# Fitting a nanobody to a hydrophobic patch with a charged rim

The site on this DUF4279 domain-containing protein from Paraburkholderia poses a problem of mixed chemistry. Its helices present aromatic and aliphatic side chains, with acidic and basic groups close beside them. A nanobody has to cover the hydrophobic surface while leaving those charges either paired or in water.

The target sequence is: MHSHQLAYASLTISGDDVEPSFWTRYFGVEPDICVRKREPFTTPSGRTSSVPGRTGVWGLRSKSIVSSDQLAPHLRYLIERLALPRHDLRQLVERIDARMRFFCYWSNDSGDRVPDVPEDINAMMESLGGSIEIDEYR

The starting nanobody is: QVQLQESGGGLVQPGGSLRLSCAASGSISRFDFMGWYRQVPGKERELVATIFKSGITLFADSARGRFTISRGNAKNTVYLQMNNLKPEDTAVYYCWSYARSLGGTDTWGQGTQVTVSS

The two are predicted to dock like this:
Amino acid sequence: MHSHQLAYASLTISGDDVEPSFWTRYFGVEPDICVRKREPFTTPSGRTSSVPGRTGVWGLRSKSIVSSDQLAPHLRYLIERLALPRHDLRQLVERIDARMRFFCYWSNDSGDRVPDVPEDINAMMESLGGSIEIDEYR
Amino acid sequence: QVQLQESGGGLVQPGGSLRLSCAASGSISRFDFMGWYRQVPGKERELVATIFKSGITLFADSARGRFTISRGNAKNTVYLQMNNLKPEDTAVYYCWSYARSLGGTDTWGQGTQVTVSS
Repeated sequence: MHSHQLAYASLTISGDDVEPSFWTRYFGVEPDICVRKREPFTTPSGRTSSVPGRTGVWGLRSKSIVSSDQLAPHLRYLIERLALPRHDLRQLVERIDARMRFFCYWSNDSGDRVPDVPEDINAMMESLGGSIEIDEYR
Repeated sequence: QVQLQESGGGLVQPGGSLRLSCAASGSISRFDFMGWYRQVPGKERELVATIFKSGITLFADSARGRFTISRGNAKNTVYLQMNNLKPEDTAVYYCWSYARSLGGTDTWGQGTQVTVSS
């Protein structure tokens, strides 16, 4: 049986002053997305870009790890890996003028699938000054 | 190979102050960031403070308002001034640095013990 990935997510911290290695040590987790502004970077596919990054990005993906077609398992995986919420995280992100976001892929061929972002996760992200962005494909 | 050596730890009463120093064997202007982590036995190391090459300073919530971080480039030294110390600040404090120009790896000191007696 073949499964489609109808849902997946990533957590990113992005901004001009993002030093990805700082966030790797802060979270204790190696990222899937590691871009420093004005430097070559490795894409999620493992390819090294010769074009400098436009902003800094640190990111962790659920795609190859969680096989659910619902968002909640992907988001909870990321929360557990990153030990969210963290008491000091909001002010650290704000201090470097960065943005913290869940980016969610949501496939909706039928037009009647509703993204299942748990209310507690919405509240947690708001308390951290972050956002949840859903990229819906019909 | 750059090495980091911490000093200034010790025993202090609650409410007291300590100044930690982290001397580098080479120029600290080459580091992208330097800072301090601390570790209580049986727990993972946790962030205390970081200073970026740009001068931006970051502090864990437990340190904000009580600690300051600075660098003396002429002495190749990073300082952590710790004021109003509390028993929960008792830990081994590690100096930590990162430089892409030095091979893109972390450098850690051996640690200095800070003990705040209740």

All structures and outcomes here come from computation, not from experiment. Numbering runs sequentially along each chain and follows no antibody scheme. Each round modifies the parent, the best design so far, and is compared with it.

## Round 1: F33L

The binder's F33, in CDR1, lies against target E19, S21 and F22. With leucine in its place, predicted affinity increases, and the variant becomes the parent.

L33 keeps the same partners while its surroundings adjust. Binder Y37 and W108 reach target R25, and binder F52 reaches target I96. Meanwhile, binder W96 leaves target F22, and binder Y98 loses its hydrogen bond to target S21. The smaller side chain probably lets the surfaces settle together more comfortably.

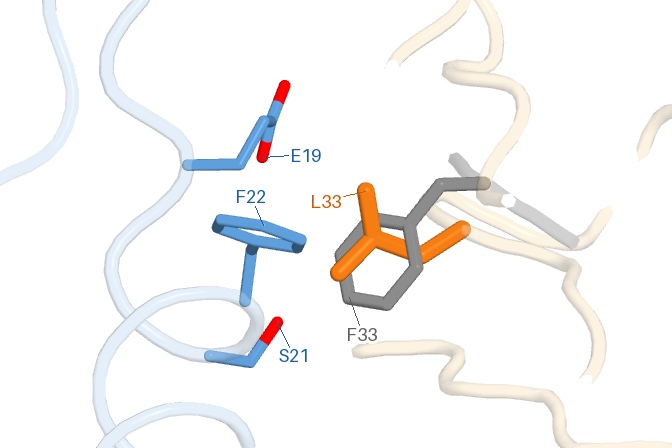
F33L beside target E19, S21 and F22, with the old side chain gray, the new one orange and target residues blue. Only one of the repeated predictions is pictured each time, with dashes for its possible hydrogen bonds; the text follows the consensus of the predictions, so the two can differ.

## Round 2: Y98H

In CDR3, Y98 rests against target S21. Histidine here decreases predicted affinity sharply, so tyrosine stays.

H98 still touches S21 and adds a hydrogen bond to target E19, so the contacts alone do not explain the loss.

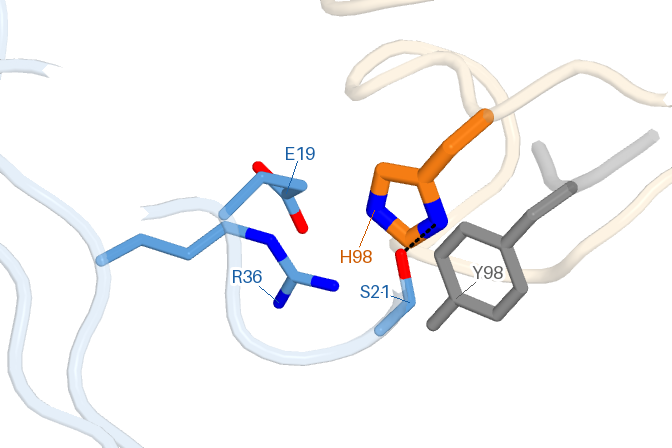
Y98H with target E19, S21 and R36.

## Round 3: D32L+Y98H

The same histidine is paired with leucine at D32, a CDR1 residue that only grazes target E19 and R36. Predicted affinity again decreases greatly, and neither change is kept.

This time the nanobody cannot be placed reliably on the target. Since Y98H alone retains a defined complex, losing the aspartate seems to do additional harm.

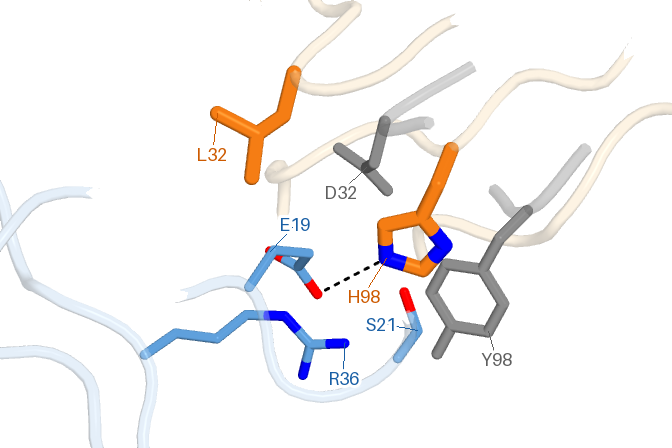
D32L+Y98H near target E19, S21 and R36.

## Round 4: R30S+W96Y

R30 in CDR1 has no lasting contact with the target, while W96 in CDR3 leans on target R25. The pair increases predicted affinity and is carried forward with F33L.

S30 has no steady partner either, and Y96 stays on R25. Binder L33 and F52 lose touch with target E19 and I96, respectively. A smaller ring may fit better beside the arginine, but the two changes cannot be credited separately.

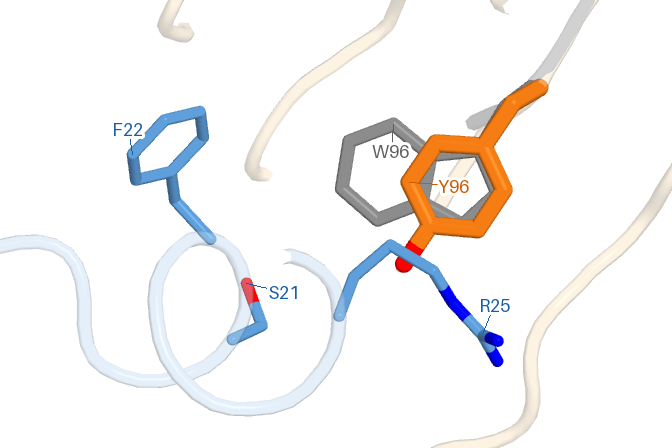
W96Y with target S21, F22 and R25.

## Round 5: D32A+F52Y

The binder's D32 now sits near the like charge of target E19, and F52 in CDR2 contacts target E19 and F22. A large decrease in predicted affinity follows, leaving the parent in place.

No dependable binding geometry emerges. Removing the carboxylate could be responsible, as could bringing a hydroxyl into a largely nonpolar contact.

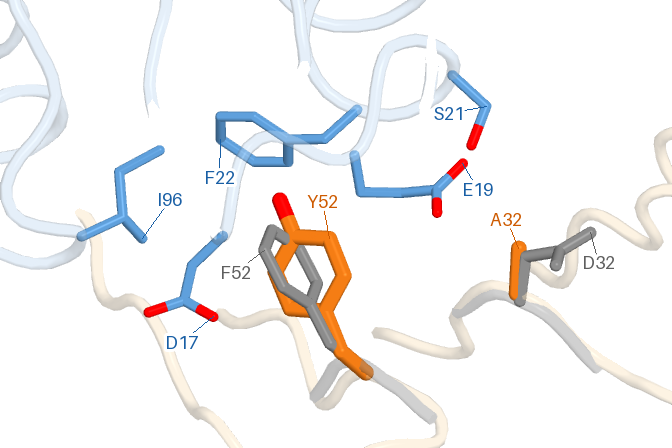
D32A+F52Y laid onto the parent's pose, with target D17, E19, S21, F22 and I96.

## Round 6: D32L

Leucine alone now replaces the aspartate near target E19. Predicted affinity decreases steeply, and the change is dropped.

The variant has no well-defined position on the target. Relieving an apparent repulsion is evidently not enough: the aspartate may support the shape of CDR1, or leucine may be poorly suited to these charged surroundings.

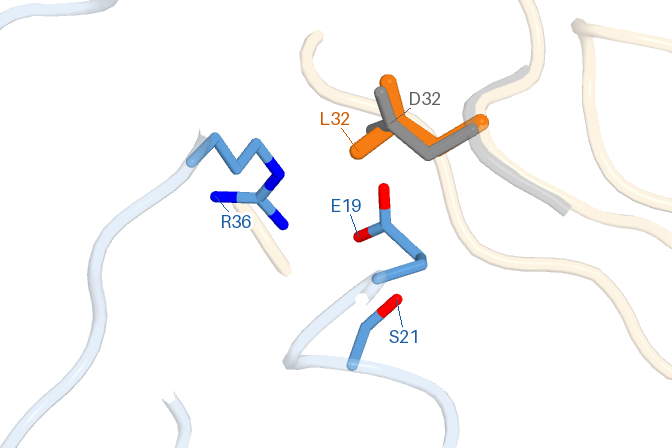
D32L superimposed on the parent's pose, near target E19, S21 and R36.

## Round 7: D32S+I56T

Small hydroxyl-bearing residues replace D32, near target E19, and I56, which touches target D17 from CDR2. The result is a large decrease in predicted affinity, and the parent stands.

The modelled complex is too uncertain to read for contacts. Polarity alone may not substitute for the charge at position 32, though trimming I56 could also contribute.

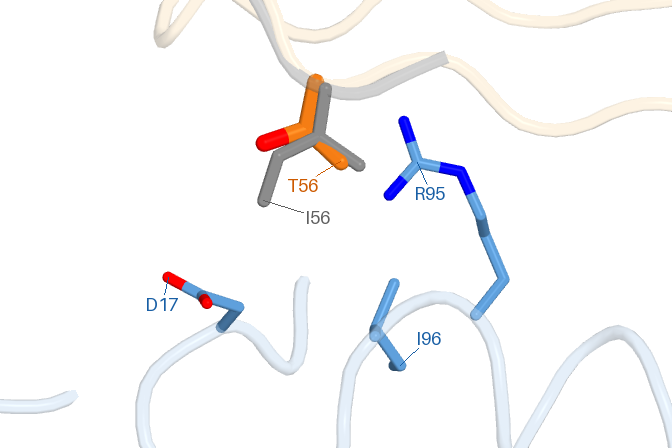
I56T laid onto the parent's pose, with target D17, R95 and I96.

## Round 8: Y98H

Histidine again replaces Y98 against target S21, now in a parent carrying R30S+W96Y. Predicted affinity is essentially unchanged, and the parent keeps its tyrosine.

H98 touches S21 without bonding to target E19, and binder D32 gains a salt bridge to target R36. The contrast with round 2 shows that the cost of a change depends on its background, here perhaps on the smaller neighbour at binder position 96.

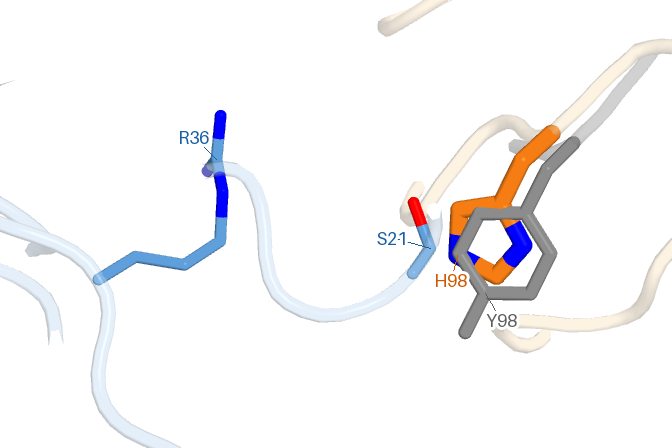
Y98H with target S21 and R36.

## Round 9: L58F

L58 in CDR2 nestles among target F22, L92, R95 and I96, in the middle of the hydrophobic patch. Phenylalanine decreases predicted affinity severely and is not retained.

No reliable docking arrangement remains. Leucine probably fills this space already, leaving too little room for a larger, rigid ring.

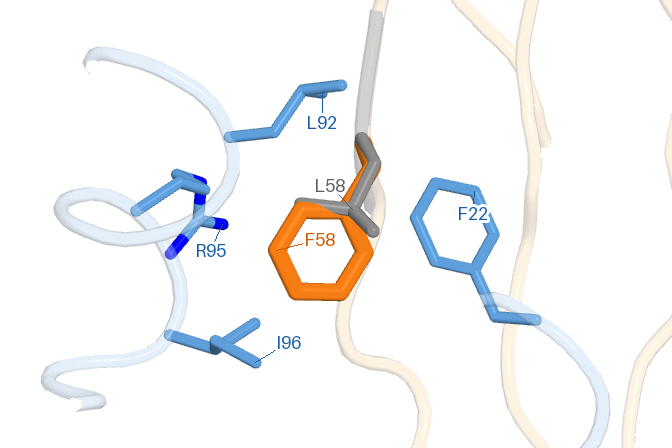
L58F overlaid on the parent's pose, among target F22, L92, R95 and I96.

## Round 10: D32L+R100G

Leucine at D32, near target E19, accompanies glycine at R100. This CDR3 arginine forms a salt bridge with target E39 while lying against the like-charged target R36. Predicted affinity decreases greatly, and both changes are discarded.

The nanobody's placement becomes uncertain. D32L does that by itself, so little can be inferred about the glycine.

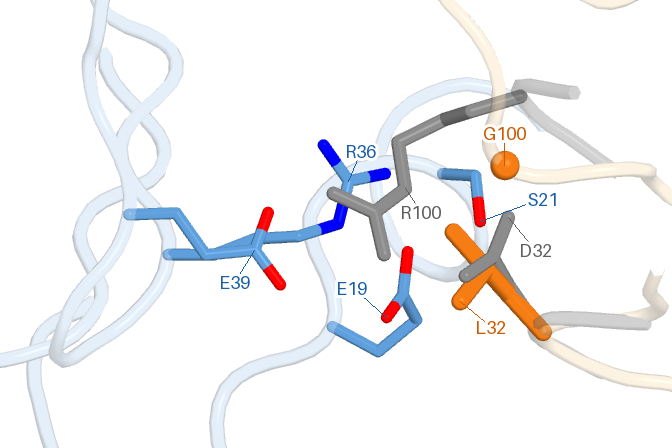
D32L+R100G laid onto the parent's pose, with target E19, S21, R36 and E39.

## Round 11: L33Y+R100D

Binder L33 touches target F22, and R100 lies by target R36 and E39. Enlarging the first and reversing the charge of the second decreases predicted affinity sharply. The parent is unchanged.

The new contacts look attractive and do not explain this. Y33 meets target E19 and F22 and hydrogen-bonds to S21 and to the backbone of S21 and F22. Binder D100 and D32 both form salt bridges with target R36, although the bridge to E39 is gone. Perhaps the added bulk and the cost of dehydrating polar groups outweigh the new bonds.

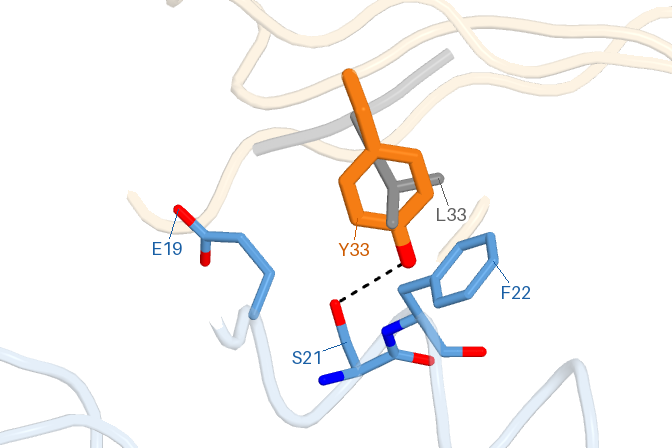
L33Y with target E19, S21 and F22.

## Round 12: F59S

F59 in CDR2 hydrogen-bonds through its backbone to target Q91. With serine, predicted affinity decreases, so phenylalanine stays.

The backbone bond survives, but binder R64 loses its contact with Q91. The ring may help organize the nearby framework without itself touching the target.

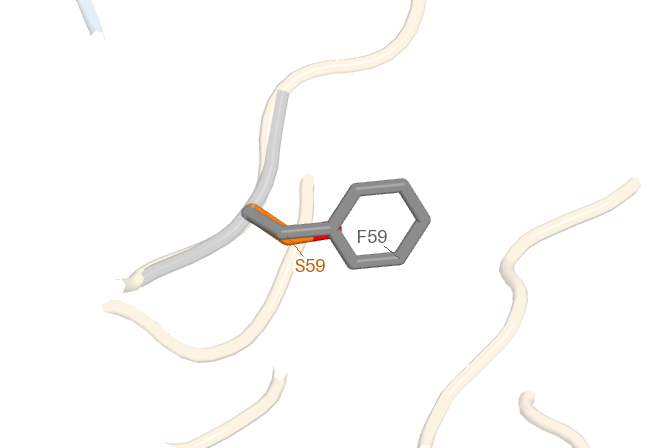
F59S, with no target residue close enough to be drawn.

## Round 13: S101G

S101 in CDR3 has no consistent partner on the target. Glycine leaves predicted affinity about level and is not adopted.

G101 makes no steady contact either, which suggests that the serine side chain contributes little.

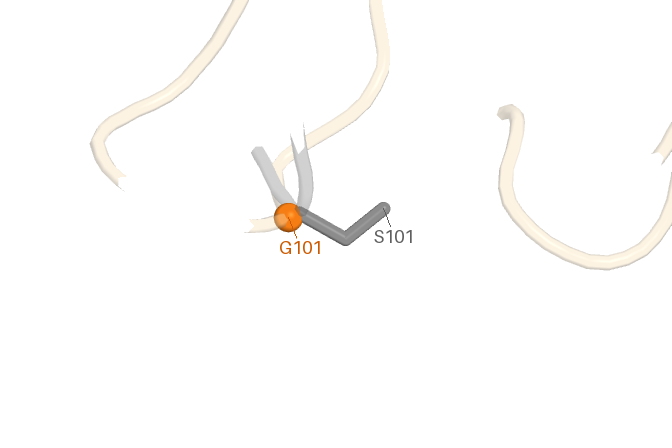
S101G, with no target residue within drawing distance.

## Round 14: Y96A+D106T

Binder Y96 and D106 both lie against target R25, the aspartate forming a salt bridge. Replacing them together decreases predicted affinity by a wide margin, and the parent remains.

The model finds no convincing orientation for the variant. A plausible cause is that R25 loses both a nonpolar neighbour and its counter-charge, though their shares are unknown.

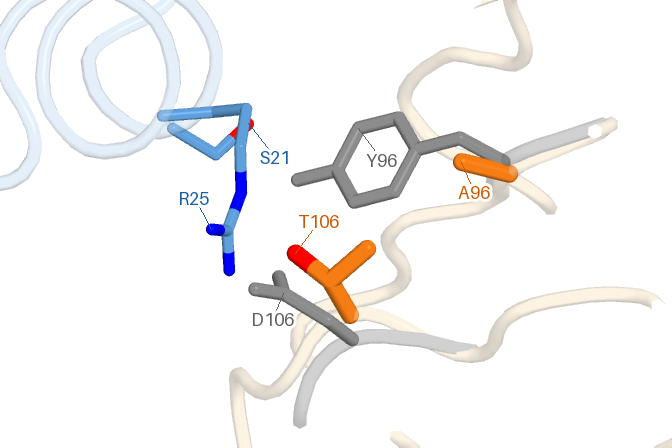
Y96A+D106T superimposed on the parent's pose, with target S21 and R25.

## Round 15: D32E+F59W

Both changes enlarge a side chain while keeping its character, at D32 near target E19 and at F59, whose backbone bonds to target Q91. Predicted affinity decreases, and the pair is set aside.

E32 now touches the like-charged E19. W59 keeps the backbone bond and reaches target R95, which also gains a hydrogen bond from binder T57, but binder R64 again leaves Q91. Either closer repulsion or that lost contact could account for the decrease.

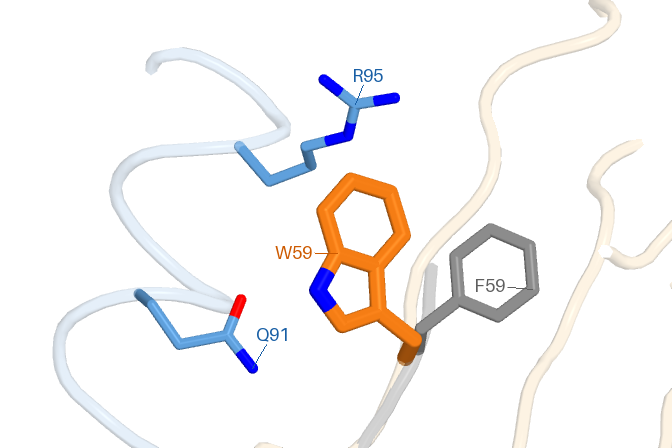
F59W with target Q91 and R95.

## Round 16: Y96N+R100L

Asparagine replaces Y96 against target R25, and leucine replaces R100 beside target R36 and E39. There is a steep decrease in predicted affinity, so neither goes forward.

The complex is too poorly defined to assign contacts. Leucine cannot form the salt bridge to E39, and asparagine offers R25 little nonpolar surface. Either could matter.

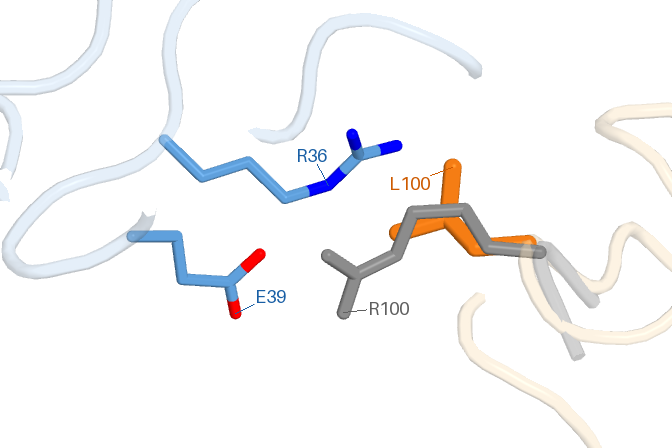
R100L laid onto the parent's pose, with target R36 and E39.

## Round 17: D32N+I56Y

D32, near target E19, becomes its neutral amide, while I56, against target D17, becomes aromatic. Predicted affinity decreases heavily, and the parent holds.

As with every uncharged replacement of D32, no trustworthy placement results. Only glutamate preserves one, which suggests a role for negative charge, possibly toward target R36. The bulk of Y56 may carry its own penalty.

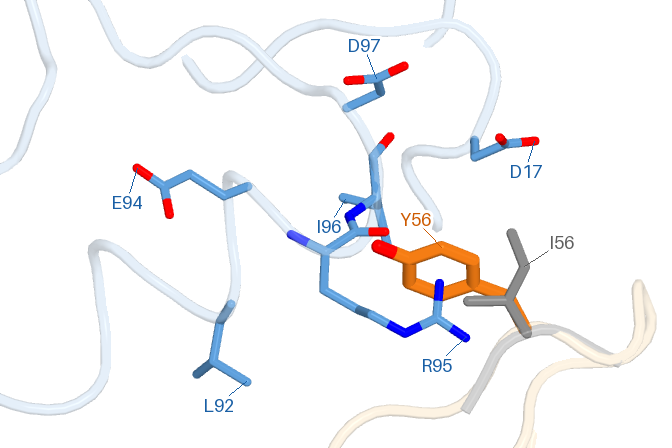
I56Y overlaid on the parent's pose, with target D17, L92, E94, R95, I96 and D97.

## Round 18: Y96L+G103V

Y96 lies against target R25, while G103, also in CDR3, has no steady target contact. With both made aliphatic, predicted affinity increases, and the changes are kept.

L96 only brushes R25. Binder L33 regains target E19, binder F52 trades target F22 for I96, and binder Y98 reaches F22. Binder D32 is no longer close to E19, and R100 stops pressing on target R36. The gain may come from this repacking, with leucine making room or valine restraining the loop, but neither change is tested alone.

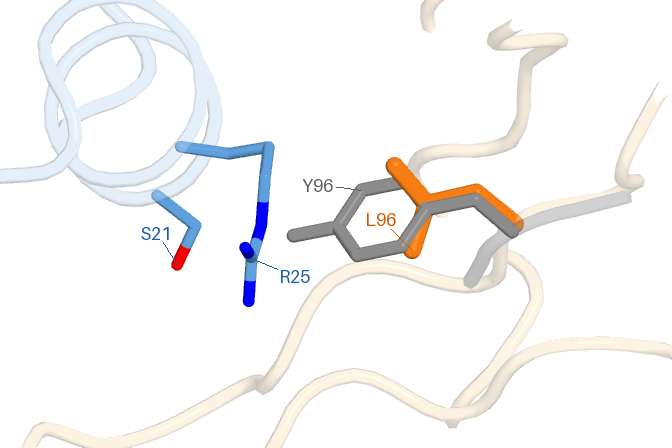
Y96L with target S21 and R25.

## What this target wants from a binder

The best design comes from round 18 and carries R30S+F33L+W96L+G103V relative to the start. Its predicted affinity is far higher than the starting nanobody's, and its interface is modelled with confidence.

Its sequence is: QVQLQESGGGLVQPGGSLRLSCAASGSISSFDLMGWYRQVPGKERELVATIFKSGITLFADSARGRFTISRGNAKNTVYLQMNNLKPEDTAVYYCLSYARSLVGTDTWGQGTQVTVSS

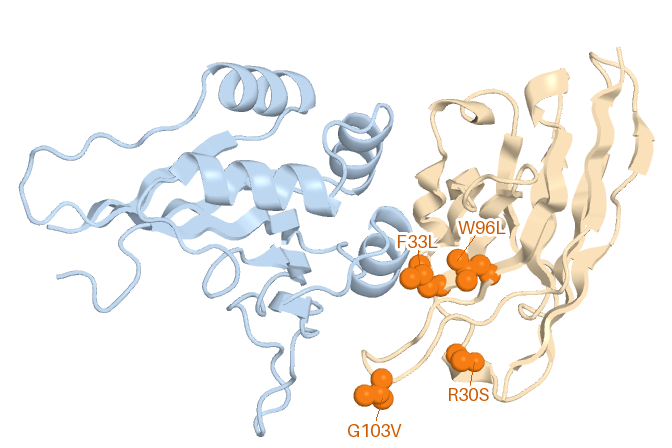
The final complex, with the target pale blue, the binder pale orange and the side chains that differ from the start as orange spheres.

The predictions favor closely fitted, mostly hydrophobic cover for target F22, Y26, L92 and I96, supplied by binder L33, L47, T50, F52, L58 and Y98. At both 33 and 58, leucine does better than phenylalanine. Tyrosine is the safer choice at 98, where histidine is neutral at best.

Around that core, they favor keeping the rim partnered. Target R25 is surrounded by binder Y37, Y98 and W108 and pairs with the acidic D106. The binder's backbone at T57, F59 and A99 hydrogen-bonds to target R95, Q91 and S21, respectively, and framework D61 and R64 also engage Q91. A medium-sized hydrophobic residue appears to suit binder position 96, though all the evidence there comes from paired changes.

The predictions also favor retaining binder D32 and F59, although their side chains show little direct contact. They argue against neutralizing D32, against aromatic bulk at 33 or 58 and, less certainly, against replacing I56, R100 or D106. On this surface, extra modelled hydrogen bonds and salt bridges do not by themselves mean higher predicted affinity.